The nanobody in this run covers a patch made of an arginine-rich helix, a neighbouring strand and a tryptophan near the end of the chain. That surface belongs to HNQ77_003967, a UPF0102 protein from Acidobacteriota.

Target: MLFLSLFESVVECCGKTALRRSAPSSRLPAHLATGQRGERAAFFYLRRNGFVITARGWRSDLARGDLDLVAWEDETICFVEVKTRTTRAVAPAEAAVDEDKQKILMRLARHYLRQLPVENVPVRFDILSVYFEAGKRAEFELFCGAFGWD

Starting nanobody: QVQLVESGGGLVQAGGSLRLSCAASGNIYNIDSVGWYRQTPGSQRELVATIEYDDNGTAGNTNYVDSVKGRFTISGDNAKNTVYLQMSSLKPEDTAVYYCNLLRFDPRTSTLYNYWGQGTQVTVSS

Modelled complex:
């Protein structure tokens, strides 16, 4: 996957270059910069793995919050929640979406799905954990079907 | 499959009321939610109201777009397999074709089914 690997490297370099600007660092706390870096890395990770991304940060007037990434794997629409960490030591990222958050995401997904021009579609909710540990390349763990539509 | 038939549209003067009905027939198990949309010529369909159902088929949460809050009420009648949109204090800007939408989810195949009715015209005159 030479071209996808090159794209991921370019994104990482651009992200590091943007983070080295001294003025924005005081207006963008470290955890927010990590989250933005994580969502960018997740976007290219999914594209590298054959997903077609159709929405980023999607919002609805009828619900609070947003859908981090909406992506198609073949004929399945996947609503991907991105969780970023700088360490694996304290809490596994796959535990990060509680029942209340799941309800918010499902309500948002419901509004997204109603506007699609298809009569039926397999649906999945995924969690993508992104780890930025010091001295390492970004690491990714995709938990397919991490929670269900019930 | 599921068939949706809207009714109750028509011509009404501003300030008036109408009740739209959406009758569902066919394989109407595992209903997730029902919604009303509206569309004017040259525009995309916009959401008006939704009603969500629990696993037992009991109507639960309702949601409304801000422009209709306090004027429109969505409700269901399980005995008739029908969802209603009660519209009050109608304004000329409410003029549109109103569509019923039903989402049904099959947990065995993890597949969401999205059904639309053919629409009913609502015209609000000054």
């Amino acid at each position: 996957m030479l071209f996808l690997s090159l794209f991921e490297s370019v994104v990482e370099c651009c992200g590091k270059t943007a983070l080295r600007r001294s003025a924005p660092s005081s207006r963008l706390p470290a955890h927010l910069a990590t989250g933005q870096r994580g969502e960018r890395a997740a976007f290219f990770y999914l594209r590298r793995n054959g997903f077609v991304i159709t929405a980023r940060g999607w919002r609805s007037d009828l619900a609070r919050g947003d859908l981090d990434l909406v992506a198609w794997e073949d004929e399945t629409i996947c609503f991907v929640e991105v969780k970023t960490r700088t360490t694996r030591a304290v809490a596994p990222a796959e535990a990060a979406v509680d029942e209340d958050k799941q309800k918010i995401l499902m309500r948002l997904a419901r509004h997204y799905l109603r506007q699609l021009p298809v009569e039926n579609v397999p649906v999945r909710f995924d969690i993508l954990s992104v780890y930025f540990e010091a001295g390492k390349r970004a690491e990714f763990e995709l938990f397919c079907g991490a929670f269900g539509w019930d | 499959q599921v068939q949706l038939v809207e009714s109750g549209g028509g011509l009404v003067q501003a300030g008036g009321s109408l009740r739209l009905s959406c009758a569902a027939s066919g394989n109407i198990y595992n209903i997730d939610s029902v919604g009303w949309y509206r569309q004017t010529p040259g525009s995309q369909r916009e959401l008006v109201a939704t009603i969500e159902y629990d696993d037992n088929g009991t109507a639960g949460n309702t949601n409304y777009v801000d422009s209709v809050k306090g004027r429109f009420t969505i409700s269901g009648d399980n005995a008739k397999n029908t969802v209603y949109l009660q519209m009050s204090s109608l304004k000329p800007e409410d003029t549109a074709v109103y569509y019923c939408n039903l989402l049904r989810f099959d947990p065995r195949t993890s597949t969401l089914y999205n059904y639309w009715g053919q629409g009913t015209q609502v015209t609000v005159s000054s």

Every complex here is a model, and every binding outcome is a prediction drawn from those models. Numbering is sequential along each chain, with no antibody scheme. Each design makes substitutions in the running best, initially the starting nanobody, and they carry forward only if it improves.

## Two aspartates and a serine

What happens with D to E at position 32, D to S at 55 and S to G at 110? Computed binding goes down sharply, with no reliable pose. The binder's D32 salt-bridges target R110 and hydrogen-bonds to target W149. Glutamate keeps the charge but may overshoot that spot.

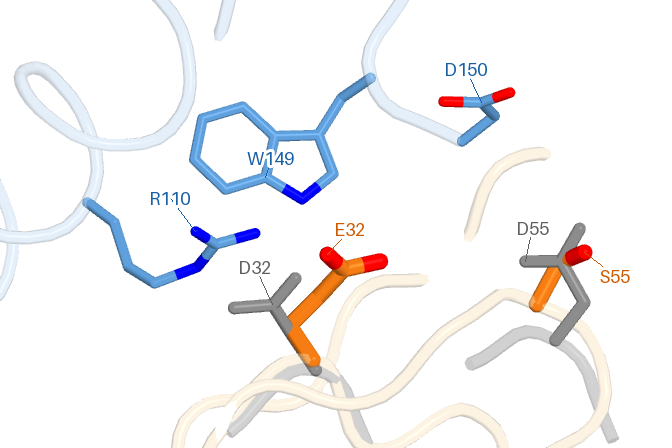
D to E at 32 and D to S at 55 are overlaid on the earlier pose near target R110, W149 and D150 (old side chains gray, new orange, target blue). Only one of the repeated predictions is pictured each time, with dashes for its possible hydrogen bonds; only those that persist from model to model count as bonds in the text.

## Around an arginine

How about S to W at position 33 with T to D at 50? The design is far inferior by the score, and its placement is uncertain. The serine hydrogen-bonds to target R114 and the threonine packs against it. Tryptophan may be too bulky here.

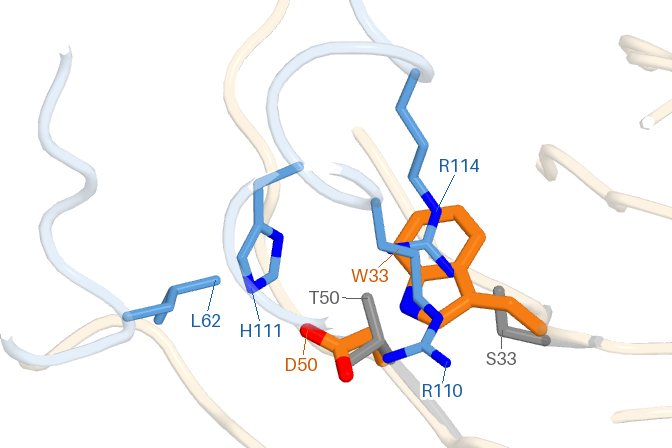
S to W at 33 and T to D at 50, overlaid near target H111 and R114.

## Rearranging the acids

What follows from S to D at position 33, E to D at 52 and S to I at 110? Computed binding plunges, leaving no trustworthy pose. The binder's E52 pairs with target R107 and R110, and a shorter acid may not reach both.

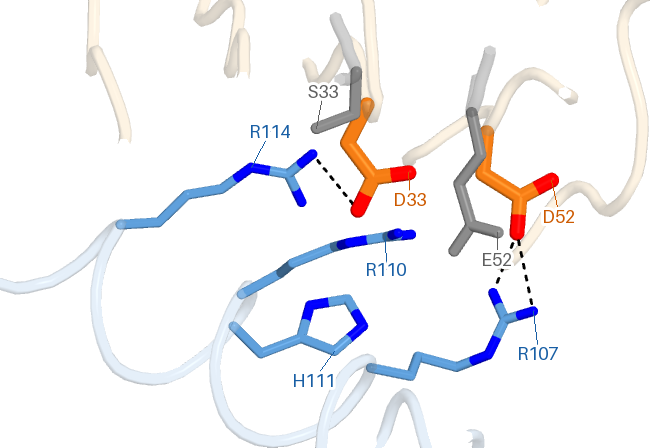
S to D at 33 and E to D at 52, beside target R107, R110 and R114.

## Polar changes in CDR3

Does the loop take L to N at position 103, S to D at 110 and N to T at 114? The result is far inferior by the score and cannot be placed confidently. The leucine rests against target R110 and R114. Arginines have greasy stems, which asparagine would probably cover poorly.

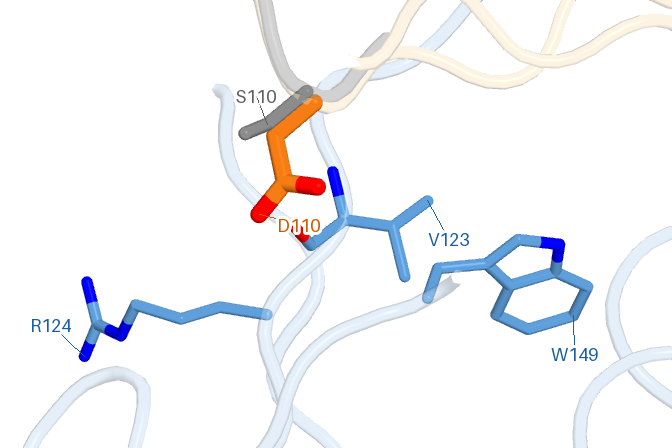
S to D at 110, overlaid near target V123 and W149.

## A hydroxyl and a branch

What about F to Y at position 105 and L to I at 112? Computed binding goes up, making this the running best. Tyrosine still lies against target W149. Isoleucine keeps leucine's contacts with target L113 and W149 and its backbone bond to V121, and also reaches V123, suggesting a snugger hydrophobic fit. The binder's D55 also no longer sits close to the like-charged target D150.

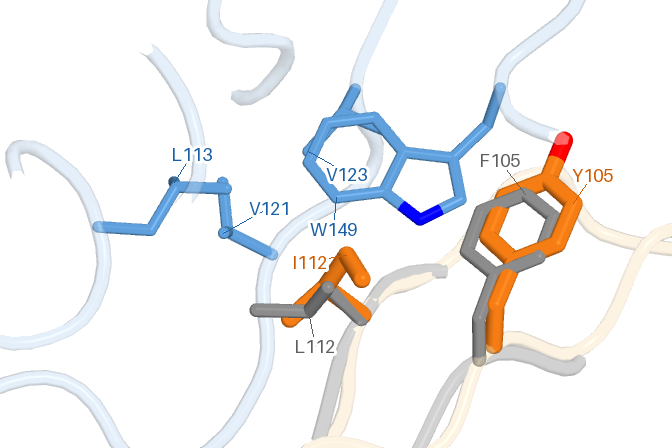
L to I at 112 and F to Y at 105, with target L113, V123 and W149.

## An amide, a glycine and a ring

Where do D to N at position 32, S to G at 110 and I to Y at 112 lead? Computed binding falls steeply, with no dependable pose. Asparagine cannot form the salt bridge to target R110, and tyrosine may overfill the isoleucine's niche.

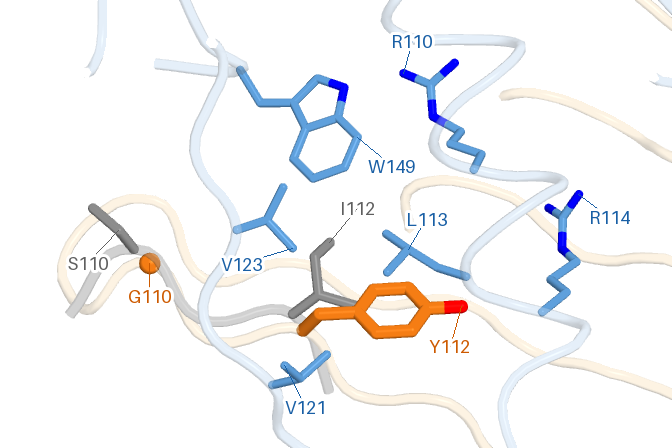
I to Y at 112 and S to G at 110, near target L113, V123 and W149.

## One larger, one smaller

How does L to Y at position 103 fare with N to A at 114? It is much inferior by the score, and the pose is unresolved. The asparagine bonds to target E119 through its backbone, which alanine could also do, so suspicion leans toward crowding at 103.

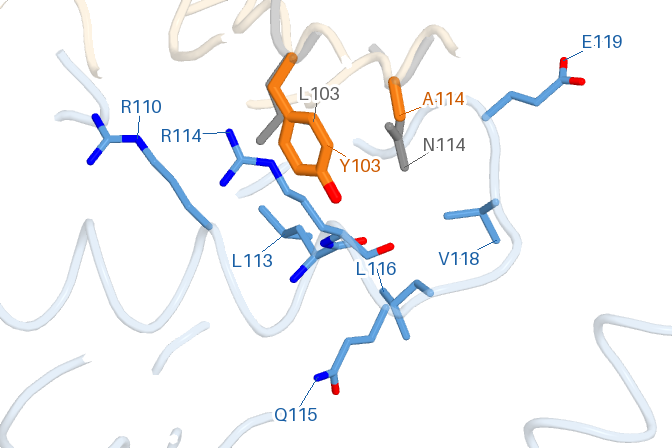
L to Y at 103 and N to A at 114, overlaid near target R110, R114 and E119.

## Two threonines

What comes of S to T at position 33 and G to T at 35? Computed binding goes down a long way. Both threonines hydrogen-bond to target R114, which the glycine only grazed. But the binder shifts, and its E52 loses the salt bridge to target R110. The new contact seems to cost a more valuable one.

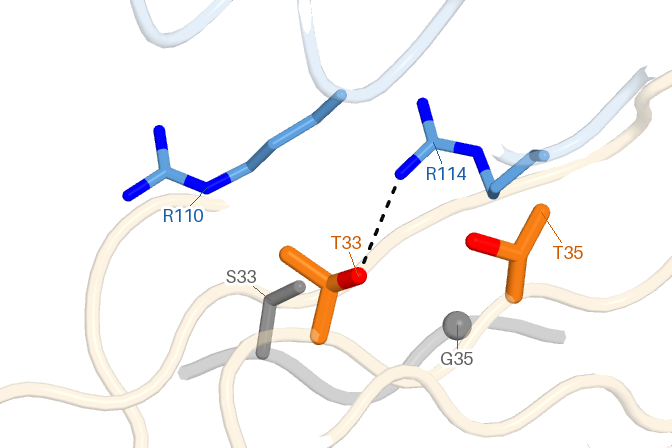
S to T at 33 and G to T at 35, with target R110 and R114.

## Trimming CDR3

What if L goes to V at position 103 and N to S at 114? By the score this is far inferior, with no convincing pose. Serine could keep the backbone bond to target E119, but valine may be too short to cover target R110 and R114.

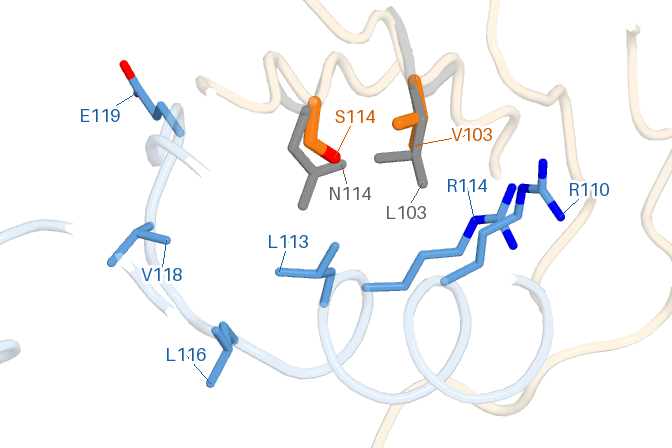
N to S at 114 and L to V at 103, overlaid near target R110, R114 and E119.

## The amide and glycine again

How do D to N at position 32 and S to G at 110 behave with the binder's I112 intact? Computed binding drops heavily and the pose is again uncertain, so the earlier drop did not require tyrosine at 112. Losing the charge facing target R110 could explain it, as could glycine loosening the backbone that bonds to target V123.

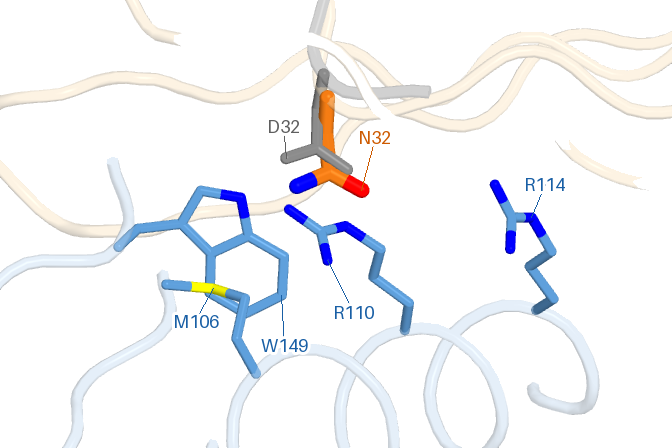
D to N at 32, overlaid near target R110 and W149.

## Two glancing contacts

What do G to D at position 35 and T to H at 109 bring? Computed binding goes far down, without a credible pose. The original residues only brush target R114 and P122, respectively, so lost contacts explain little. Aspartate could complement the arginine but may lack room.

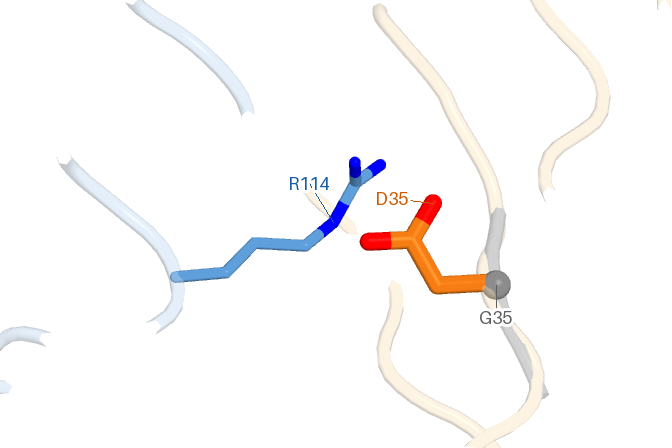
G to D at 35, overlaid beside target R114.

## Swapping polarity

What is the effect of D to I at position 32 and Y to N at 113? The design is greatly inferior by the score, its position in doubt. Isoleucine cannot make aspartate's polar bonds to target R110 and W149, and asparagine removes the ring resting on target N120.

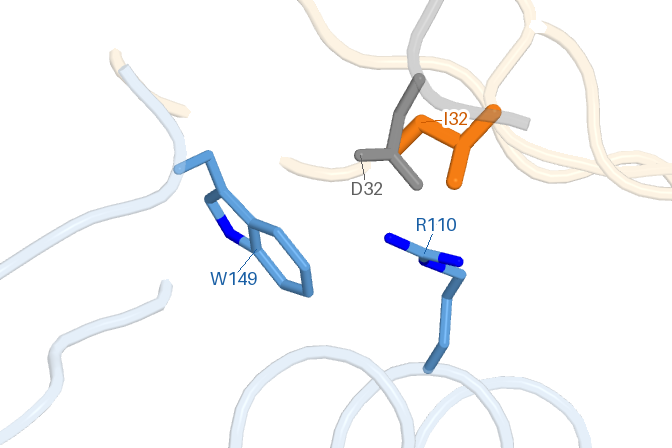
D to I at 32, with target R110 and W149.

## An arginine and a serine

How does Y to R at position 29 combine with N to S at 114? Computed binding goes up sharply, giving a new running best. Position 29 has no lasting target contact either way, and serine keeps the backbone bond to target E119. Elsewhere, the binder's Y37 now packs against and hydrogen-bonds to target H111, and its S33 gains a backbone bond to target R114. The benefit looks indirect and cannot be assigned to either substitution.

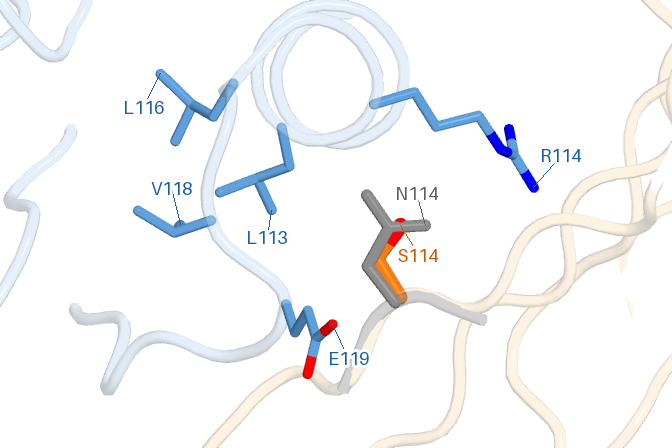
N to S at 114, near target V118 and E119.

## Two aromatics

What happens with D to Y at position 32 and Y to F at 105? Computed binding falls a long way. The nanobody docks differently: both rings meet target R56 instead of the patch around W149. Phenylalanine at 105 was compatible with the original pose, so losing the aspartate is the likelier cause.

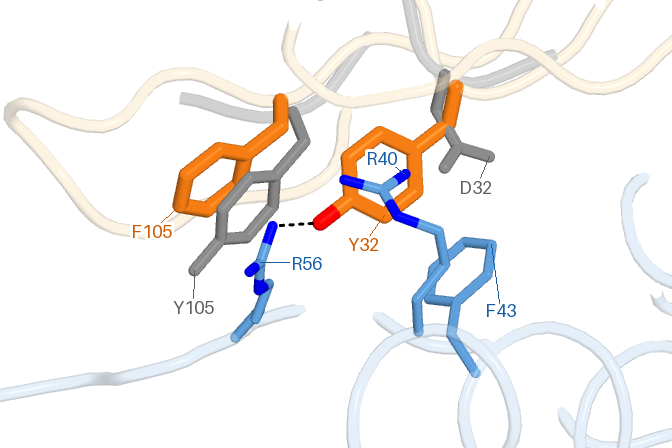
D to Y at 32 and Y to F at 105 near target F43 and R56, with the old binder overlaid on the new pose.

## Threonine and methionine

How do S to T at position 33 and Y to M at 105 perform? They are far inferior by the score, with no settled pose. Threonine may crowd the serine's approach to target R114, while methionine lacks a flat ring to lay against target W149.

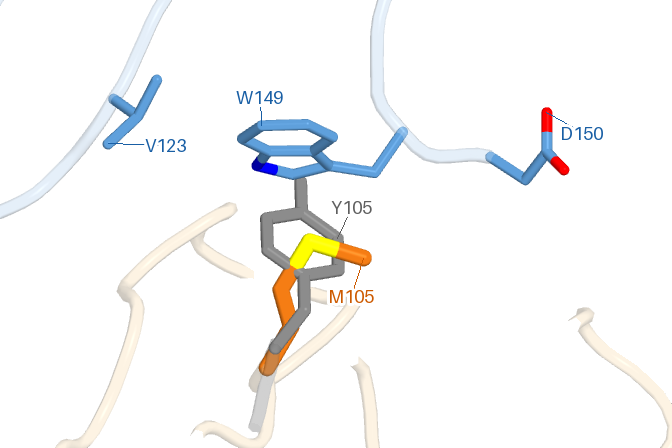
Y to M at 105, beside target W149 and D150.

## Proline and phenylalanine

What about D to P at position 55 with L to F at 103? Computed binding goes down substantially. Position 55 loses only a faint touch on target D150. Phenylalanine keeps leucine's contact with target R114 but trades R110 for L113. The binder's Y37 and N63 also let go of target H111 and R107, respectively, hinting that the interface is pried apart.

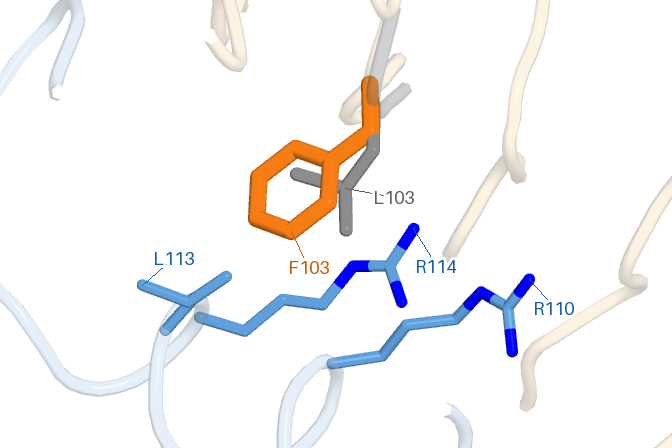
L to F at 103, with target R110, L113 and R114.

## Two methyls and a charge

Where do I to V at position 31, G to A at 35 and D to R at 55 leave things? The design is superior by the score and becomes the running best. Position 31 still makes no stable target contact, while alanine now packs against target R114. Arginine only skims target W149 and D150, though its charge should suit the latter. The binder's Y105 gains a hydrogen bond to that D150, while its S33 loses the backbone bond to target R114.

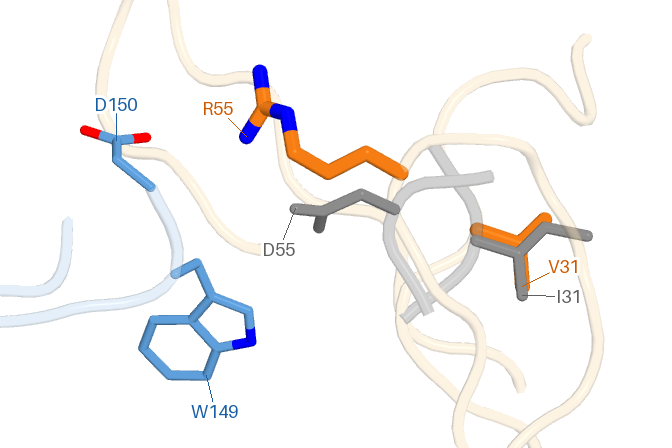
D to R at 55 and I to V at 31, with target W149 and D150.

## Three nonpolar replacements

What follows from D to M at position 32, E to Y at 52 and T to F at 111? Computed binding collapses, and no pose is dependable. Both acids pairing with target R110 are gone, a plausible cause, although the threonine against target N120 and V121 changes too.

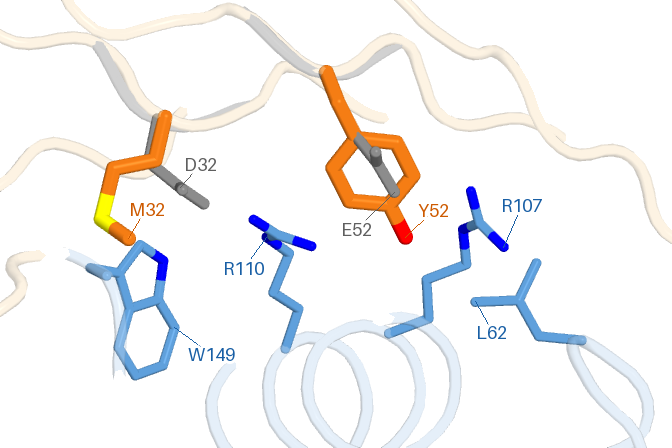
E to Y at 52 and D to M at 32, overlaid near target R107, R110 and W149.

## What the target wants

The best design carries R29, V31, A35, R55, Y105, I112 and S114. Its computed binding is far above the start's, and its modelled interface is confident.

Final nanobody: QVQLVESGGGLVQAGGSLRLSCAASGNIRNVDSVAWYRQTPGSQRELVATIEYDRNGTAGNTNYVDSVKGRFTISGDNAKNTVYLQMSSLKPEDTAVYYCNLLRYDPRTSTIYSYWGQGTQVTVSS

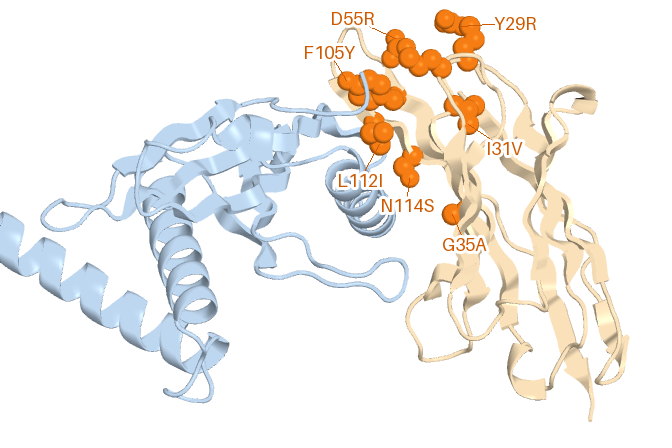
The final complex, with the target pale blue, the binder pale orange and the changed side chains as orange spheres.

Substitutions always came in groups, so individual preferences are inferences. Against the helix, the predictions favor two acids on the binder: D32 facing target R110, and E52 spanning target R107 and R110. Around target R114 they favor small residues, S33 and A35, with leucine at 103. The framework's Y37 covers target H111.

Along the strand, binder positions 110, 112 and 114 make backbone bonds to target V123, V121 and E119. The predictions favor serines at 110 and 114, isoleucine at 112 to fill the hydrophobic niche, and a ring at 105 against target W149, with tyrosine also reaching D150.

They disfavor replacing either acid, swapping the leucine at 103 or the serine at 110, and crowding positions 33 and 35, even for an extra hydrogen bond.